# Shaping a minibinder for the sorting nexin-17 PX domain

The target is the PX domain of rat sorting nexin-17: MHFSIPETESRSGDSGGSTYVAYNIHVNGVLHCRVRYSQLLGLHEQLRKEYGANVLPAFPPKKLFSLTPAEVEQRREQLEKYMQAVRQDPLLGSSETFNSFLRRAQQET

The starting minibinder is: GEEEAYEAIERLRELAREKGSEEALRLVDLLQERFETDDAQLSYEELKSAFLNAGVDEREFLRLVQIVYEAVSQ

Modelled complex:
């Protein structure tokens, strides 16, 4: 199972709310779900709580102000590496936290 | 920390109200959303311009925004 985040897109919130960046997660080359940074941060924080910070891959830091296009691309790459590392870890990749996150994100996409 | 950031955001909101700036009020709401999540789009330059155009003291604006910025970095 191979995870990638080949693209991002701007999307509107519910009923035309504020815009956000969506990260398009592909599994084996097929679009699986679209998630925002805060959803991935929530996954990271839950995994860190359950397994401890020392076993988690690096996660890109939160920023107070909007990212430039170059910064979005850098974060996309960092999130891609994060997801790949979590999936490849025997403990993290088999966790209910990780697998339930993927199921919920797919249902919402 | 987080408590100080919320106090700074509320102070910015008070300043926007005192100056009667609807644009600054809107942007403080986005600042709070951005502080709580990373998802909203918020430009530093747009926020600064709205507050300075409303007549808010630049030094006070910068001090308050710095408090929020540092709390995100913790």
């Amino acid at each position: 199972m191979h995870f990638s985040i080949p693209e991002t897109e701007s999307r509107s919130g519910d009923s035309g709310g504020s815009t956000y960046v969506a990260y398009n997660i592909h599994v084996n080359g097929v679009l699986h779900c679209r998630v925002r940074y805060s959803q991935l941060l929530g996954l990271h924080e839950q995994l860190r709580k359950e397994y401890g910070a020392n076993v988690l891959p690096a996660f890109p830091p939160k920023k107070l102000f909007s990212l430039t296009p170059a910064e979005v691309e850098q974060r996309r790459e960092q999130l891609e590496k994060y997801m790949q590392a979590v999936r490849q870890d025997p403990l993290l990749g088999s966790s209910e936290t990780f697998n339930s996150f993927l199921r919920r994100a797919q249902q919402e996409t | 920390g987080e408590e100080e950031a919320y106090e700074a955001i509320e102070r910015l909101r008070e300043l926007a109200r005192e100056k009667g700036s609807e644009e600054a009020l809107r942007l403080v709401d986005l600042l709070q959303e951005r502080f709580e999540t990373d998802d909203a789009q918020l430009s530093y330059e747009e926020l600064k311009s709205a507050f300075l155009n409303a007549g808010v003291d630049e030094r006070e604006f910068l001090r308050l925004v710095q408090i929020v910025y540092e709390a995100v970095s913790q």

All structures and outcomes here are computed predictions, and none has been confirmed by experiment.

## The edge near target S18 and T19

What does L30R/A40P/Q41E do to the binder, where L30 has no steady contact, A40 grazes the target, and Q41 touches target T19 and hydrogen-bonds to S66? Predicted affinity barely moves, so the starting design remains the incumbent, the best so far. E41 adds a backbone hydrogen bond with target T19, but binder D39 loses contacts with target R36 and S38, perhaps offsetting it.

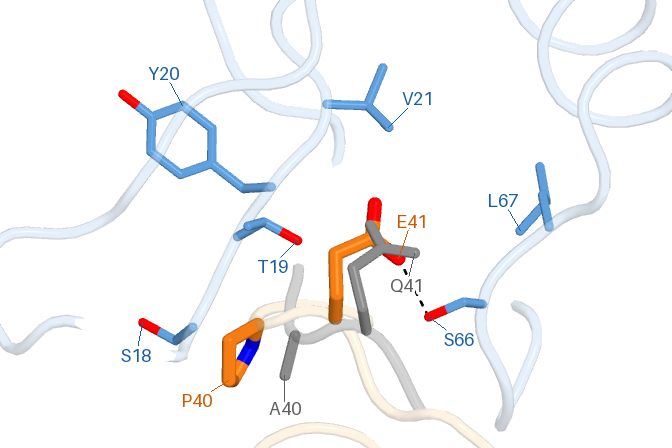
Q41E and A40P near target S18, T19 and S66, with old side chains gray, new ones orange and target residues blue. These views use one predicted model apiece and draw its polar contacts as dashes; the text follows the consensus of the predictions, so the two can differ.

What about L30R/Q41E/S73N, where S73 also lacks a steady partner? The modelled interaction gets stronger, making this variant the incumbent. E41 again pairs with the target T19 backbone, while N73 meets target P61 and hydrogen-bonds to the K62 backbone. These additions may help together, but no single substitution can be credited.

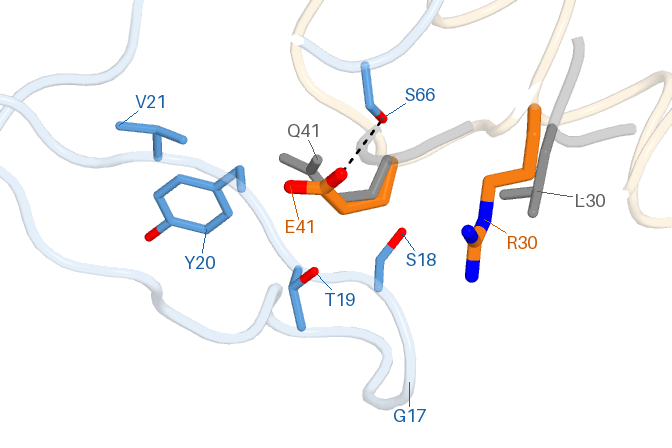
Q41E and L30R beside target S18, T19 and S66.

## The binder's loop and fourth helix

How does T37N/L42M fare, given that T37 rests on target S38 and L42 on target F65? Predicted affinity falls sharply. Both new residues keep those contacts, but binder R34 and L47 stop packing against F65, suggesting a disturbed fit around its ring.

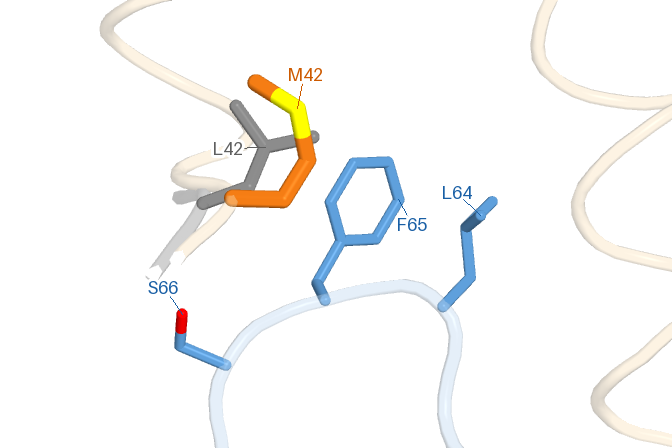
L42M next to target L64, F65 and S66.

Binder L25 has no steady contact, whereas D38 touches target Y37 and K62, hydrogen-bonds to the K63 backbone and forms a salt bridge with R75. What follows from L25A/D38G? The variant is expected to be a stronger binder and becomes the incumbent. A25 gains no partner and G38 only brushes the target, so the contacts do not explain the gain. Possibly, fitting an acid here and stripping away its water costs more than its bonds repay.

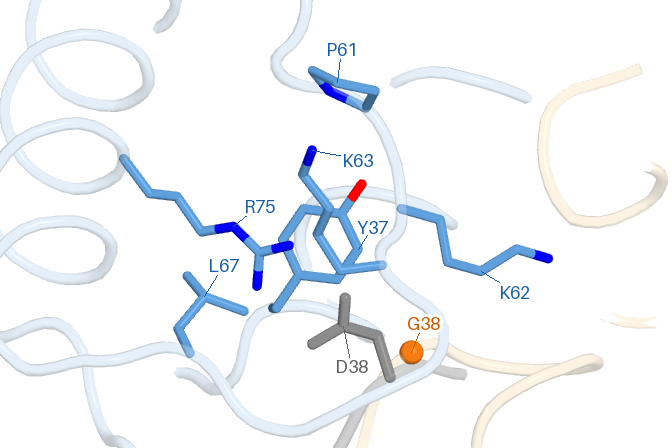
D38G among target Y37, K62, K63 and R75.

What happens with L42A/Y69I/V72E, when L42 covers target F65, Y69 meets L64, and V72 meets K62 and L64? The modelled interaction gets much weaker. E72 forms a salt bridge with target K62 and I69 reaches F65, but A42 no longer touches that ring. Lost hydrophobic packing and a charge beside target L64 are plausible causes.

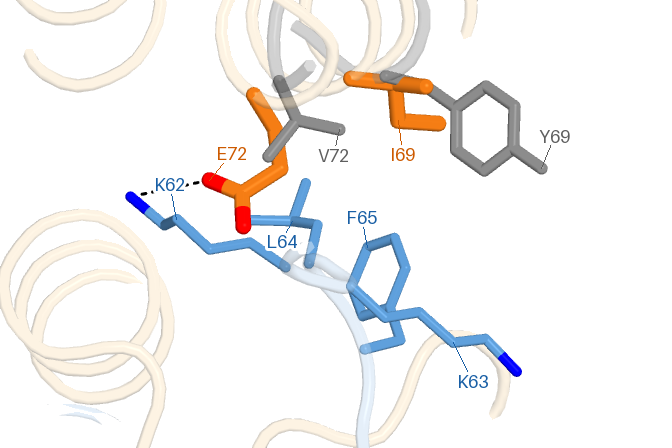
V72E and Y69I along target K62 to F65.

Does R30L/L62E/N73S matter, with R30 grazing target S18, binder L62 lacking a partner, and N73 bonded to the target K62 backbone? Predicted affinity is essentially unchanged, and the incumbent stays. L30 still grazes S18, while E62 and S73 make no steady contact. The N73 bond seems dispensable, though new hydrogen bonds to target S18 and T19 may compensate.

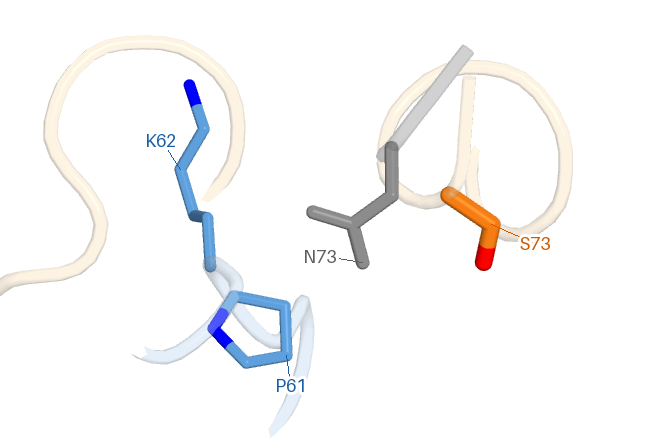
N73S near target P61 and K62.

Binder R34 hydrogen-bonds to the backbone of target K63, L64 and F65; E41 contacts target T19 and S66; and V72 lies against target K62 and L64. Where does R34I/E41Y/V72I lead? It is predicted to destabilize the complex. I72 keeps the same partners, and Y41 gains a backbone bond with T19 but loses the bond to S66. I34 retains only packing on L64, a likely cost because its side chain cannot donate hydrogen bonds.

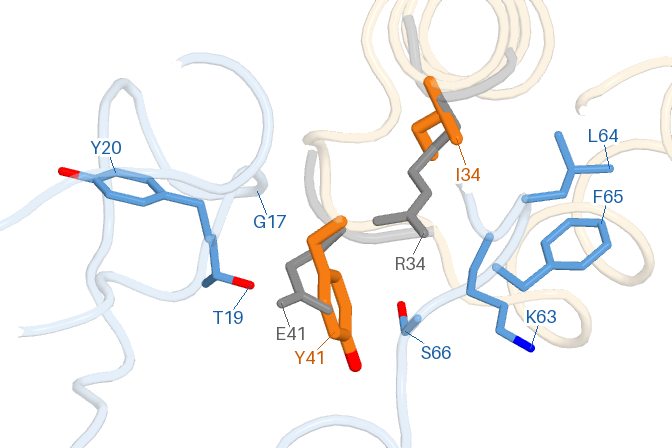
R34I and E41Y with target T19 and K63 to S66.

How about R30K/E41D/L62N, at the light contact with target S18, the contact with T19 and S66, and a position with no partner? The modelled interaction holds about level, and the incumbent is kept. K30 and N62 make no steady contact. D41 leaves T19 but still bonds to S66, so a shorter acid appears adequate.

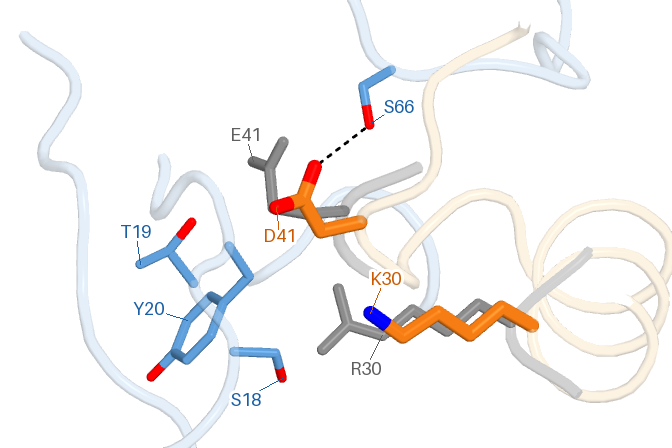
E41D and R30K near target S18, T19 and S66.

What comes of R30T/L42N, with R30 skimming target S18 and L42 lying on target F65? Predicted affinity falls. T30 has no steady partner, while N42 keeps leucine's contacts and adds a bond to the target L64 backbone. Binder R34, however, loses its own bond there and its packing on F65. A polar amide probably suits this aromatic surface less well than leucine.

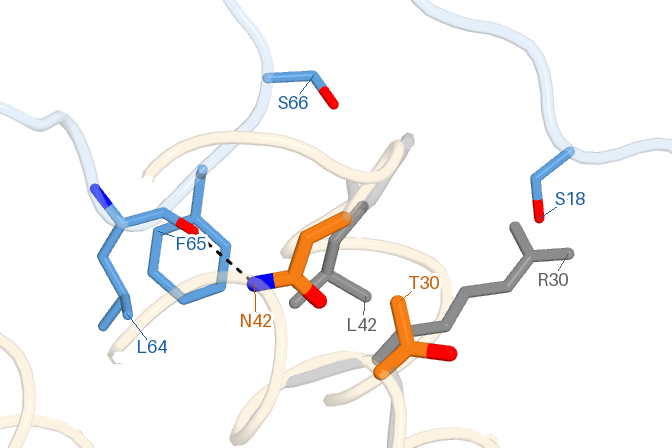
L42N and R30T with target S18, L64, F65 and S66.

Binder G38 hardly reaches the target, and N73 bonds to the target K62 backbone. What is the effect of G38E/N73S? The variant is expected to be a far weaker binder. E38 bonds to the target K63 backbone and forms a salt bridge with R75, but neighboring binder D39 loses contacts with target S38. S73 lets go of K62, which was tolerated earlier, so suspicion falls on glutamate crowding the loop.

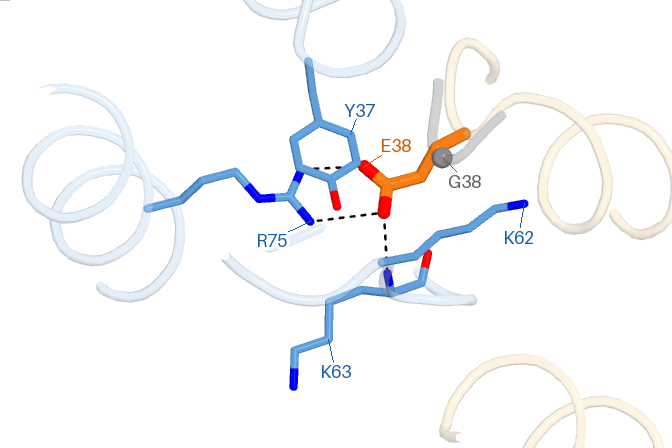
G38E among target Y37, K62, K63 and R75.

What does Y6L/E22K/A40P change, when Y6 and E22 have no steady contacts and A40 only skims target T19 and S66? Predicted affinity rises, and this variant becomes the incumbent. P40 settles against target S18, as does binder R30, while E41 pairs with the target T19 backbone and touches Y20. N73 loses its hold on target K62. Proline may stiffen the loop in a useful shape, but A40P was also in a neutral variant, and L6 and K22 could matter without contacting the target.

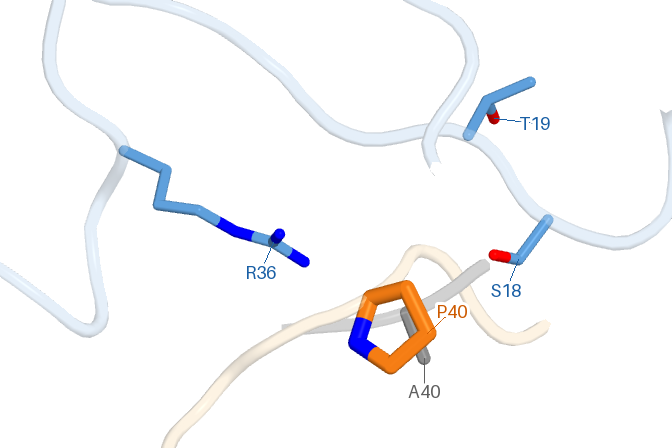
A40P beside target S18, T19 and R36.

## The helices around target K62 to F65

Binder R30 now rests on target S18, and R34 still grips the backbone of target K63 to F65. How does R30K/R34A compare? The pair is expected to hurt. K30 hydrogen-bonds to S18, but A34 merely touches target L64, again pointing to the loss of arginine's hydrogen bonds.

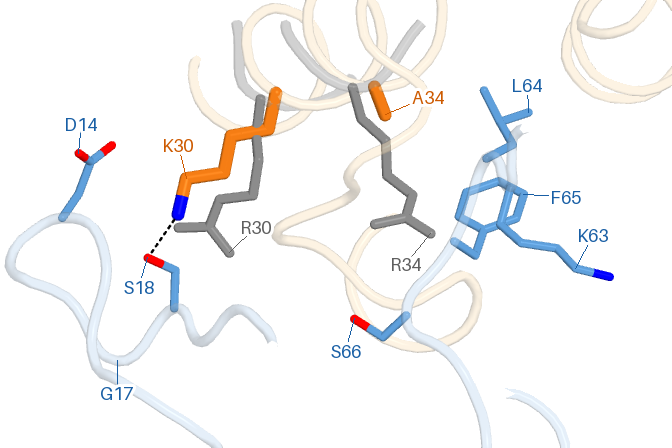
R34A and R30K with target S18 and K63 to F65.

And E2K/T37D, where E2 has no partner and binder T37 lightly contacts target Y37, S38, L41 and K62? The modelled interaction gets weaker. Both positions keep their contact patterns, though binder V72 slips off K62. The contacts offer no clear explanation.

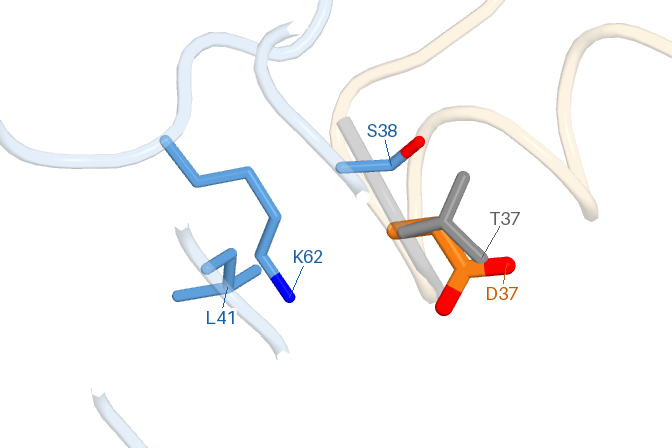
T37D near target S38, L41 and K62.

What about R34E/Y44M/Y69R, which replaces residues that all lie against target F65? Predicted affinity drops steeply. M44 and R69 still touch F65, and E34 bonds to its backbone, but the bonds to target K63 and L64 disappear. Losing these along with the tyrosine rings around F65 probably accounts for the drop.

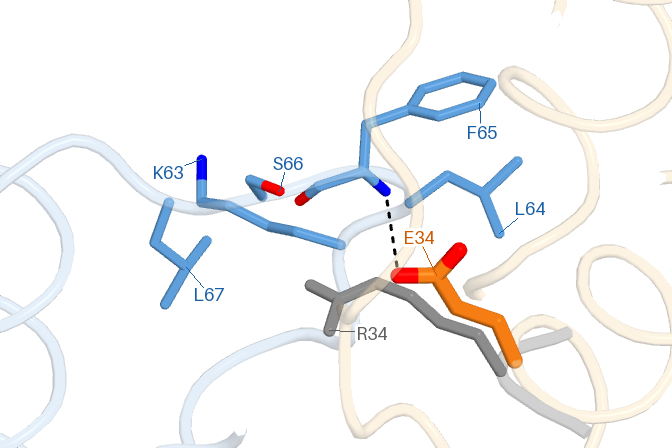
R34E facing target K63 to L67.

How does the complex respond to R34H/G38V/V72W, with R34 holding the target backbone, G38 grazing target Y37 and K62, and V72 against target K62 to L64? The variant is predicted to destabilize it severely. No reliable binding arrangement emerges, so there are no new contacts to interpret. Extra bulk at binder positions 38 and 72 may compound the loss of arginine.

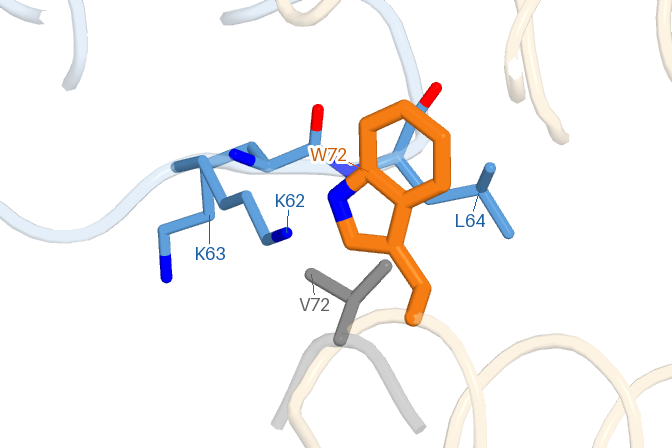
V72W beside target K62, K63 and L64.

Binder R30 meets target S18; E41 meets T19, Y20 and S66; and Y69 meets L64 and F65. What does R30H/E41T/Y69M bring? It is expected to be a weaker binder. H30 and M69 keep their partners, while T41 adds hydrogen bonds to T19 but gives up S66. That loss may contribute, as may binder R34 no longer packing against F65.

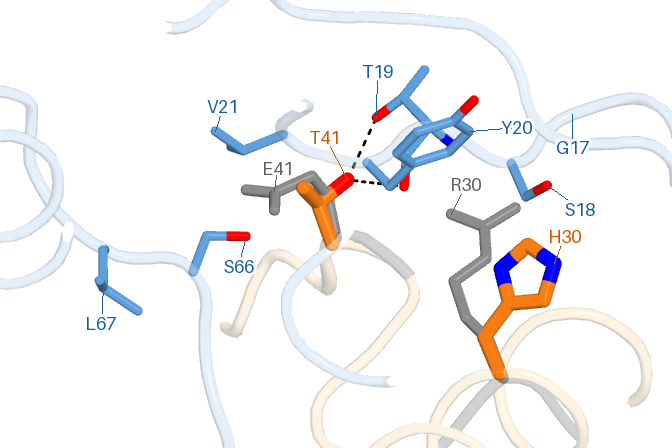
E41T and R30H near target S18, T19, Y20 and S66.

What happens with E3T/R34S/V65M, where E3 has no partner, R34 spans target K63 to F65, and binder V65 leans on target F65? The modelled interaction becomes far weaker. T3 makes no steady contact, S34 engages only target L64, and M65 scarcely reaches F65. Serine is probably too short to replace arginine, and methionine may fit the ring poorly.

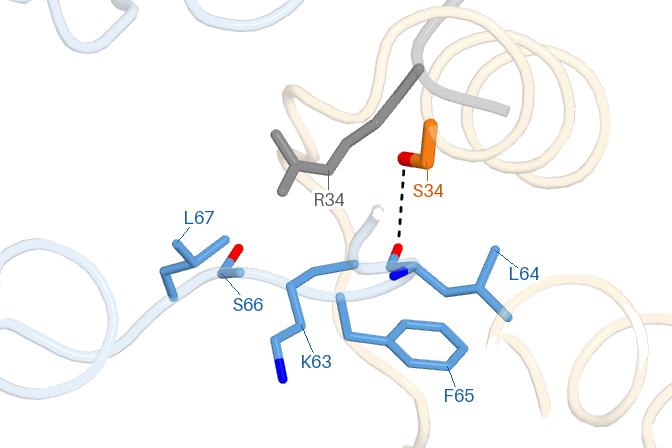
R34S facing target K63 to L67.

## The whole interface

The best design carries Y6L/E22K/L25A/L30R/D38G/A40P/Q41E/S73N, and its predicted affinity is far above that of the start: GEEEALEAIERLRELAREKGSKEAARLVDRLQERFETGDPELSYEELKSAFLNAGVDEREFLRLVQIVYEAVNQ

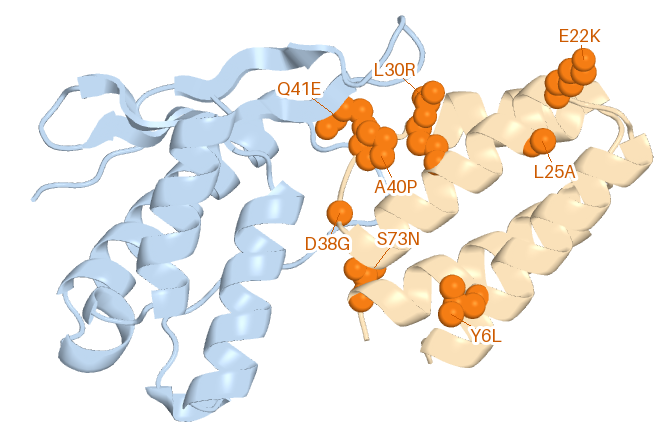
The final complex, with the target pale blue, the binder pale orange and side chains that differ from the start as orange spheres.

The predictions favor a hydrophobic cradle for target L64 and F65, built from binder L31, L42, Y44, L47, V65, V68, Y69 and V72. They also favor arginine at binder position 34, which is long enough to lie against those target residues while hydrogen-bonding to their backbone. Every variant replacing R34 or L42 lowers predicted affinity, although each carries other substitutions too.

In the binder's loop, the preferred pattern is glycine at 38, aspartate at 39 against target R36 to S38, possibly proline at 40, and an acid at 41 that reaches target S66. Binder positions 30, 62 and 73 appear more forgiving.

The predictions argue against larger side chains at binder position 38 and against charged or polar replacements in the cradle. A new salt bridge is no guarantee of a stronger modelled interaction, especially when nearby packing is lost.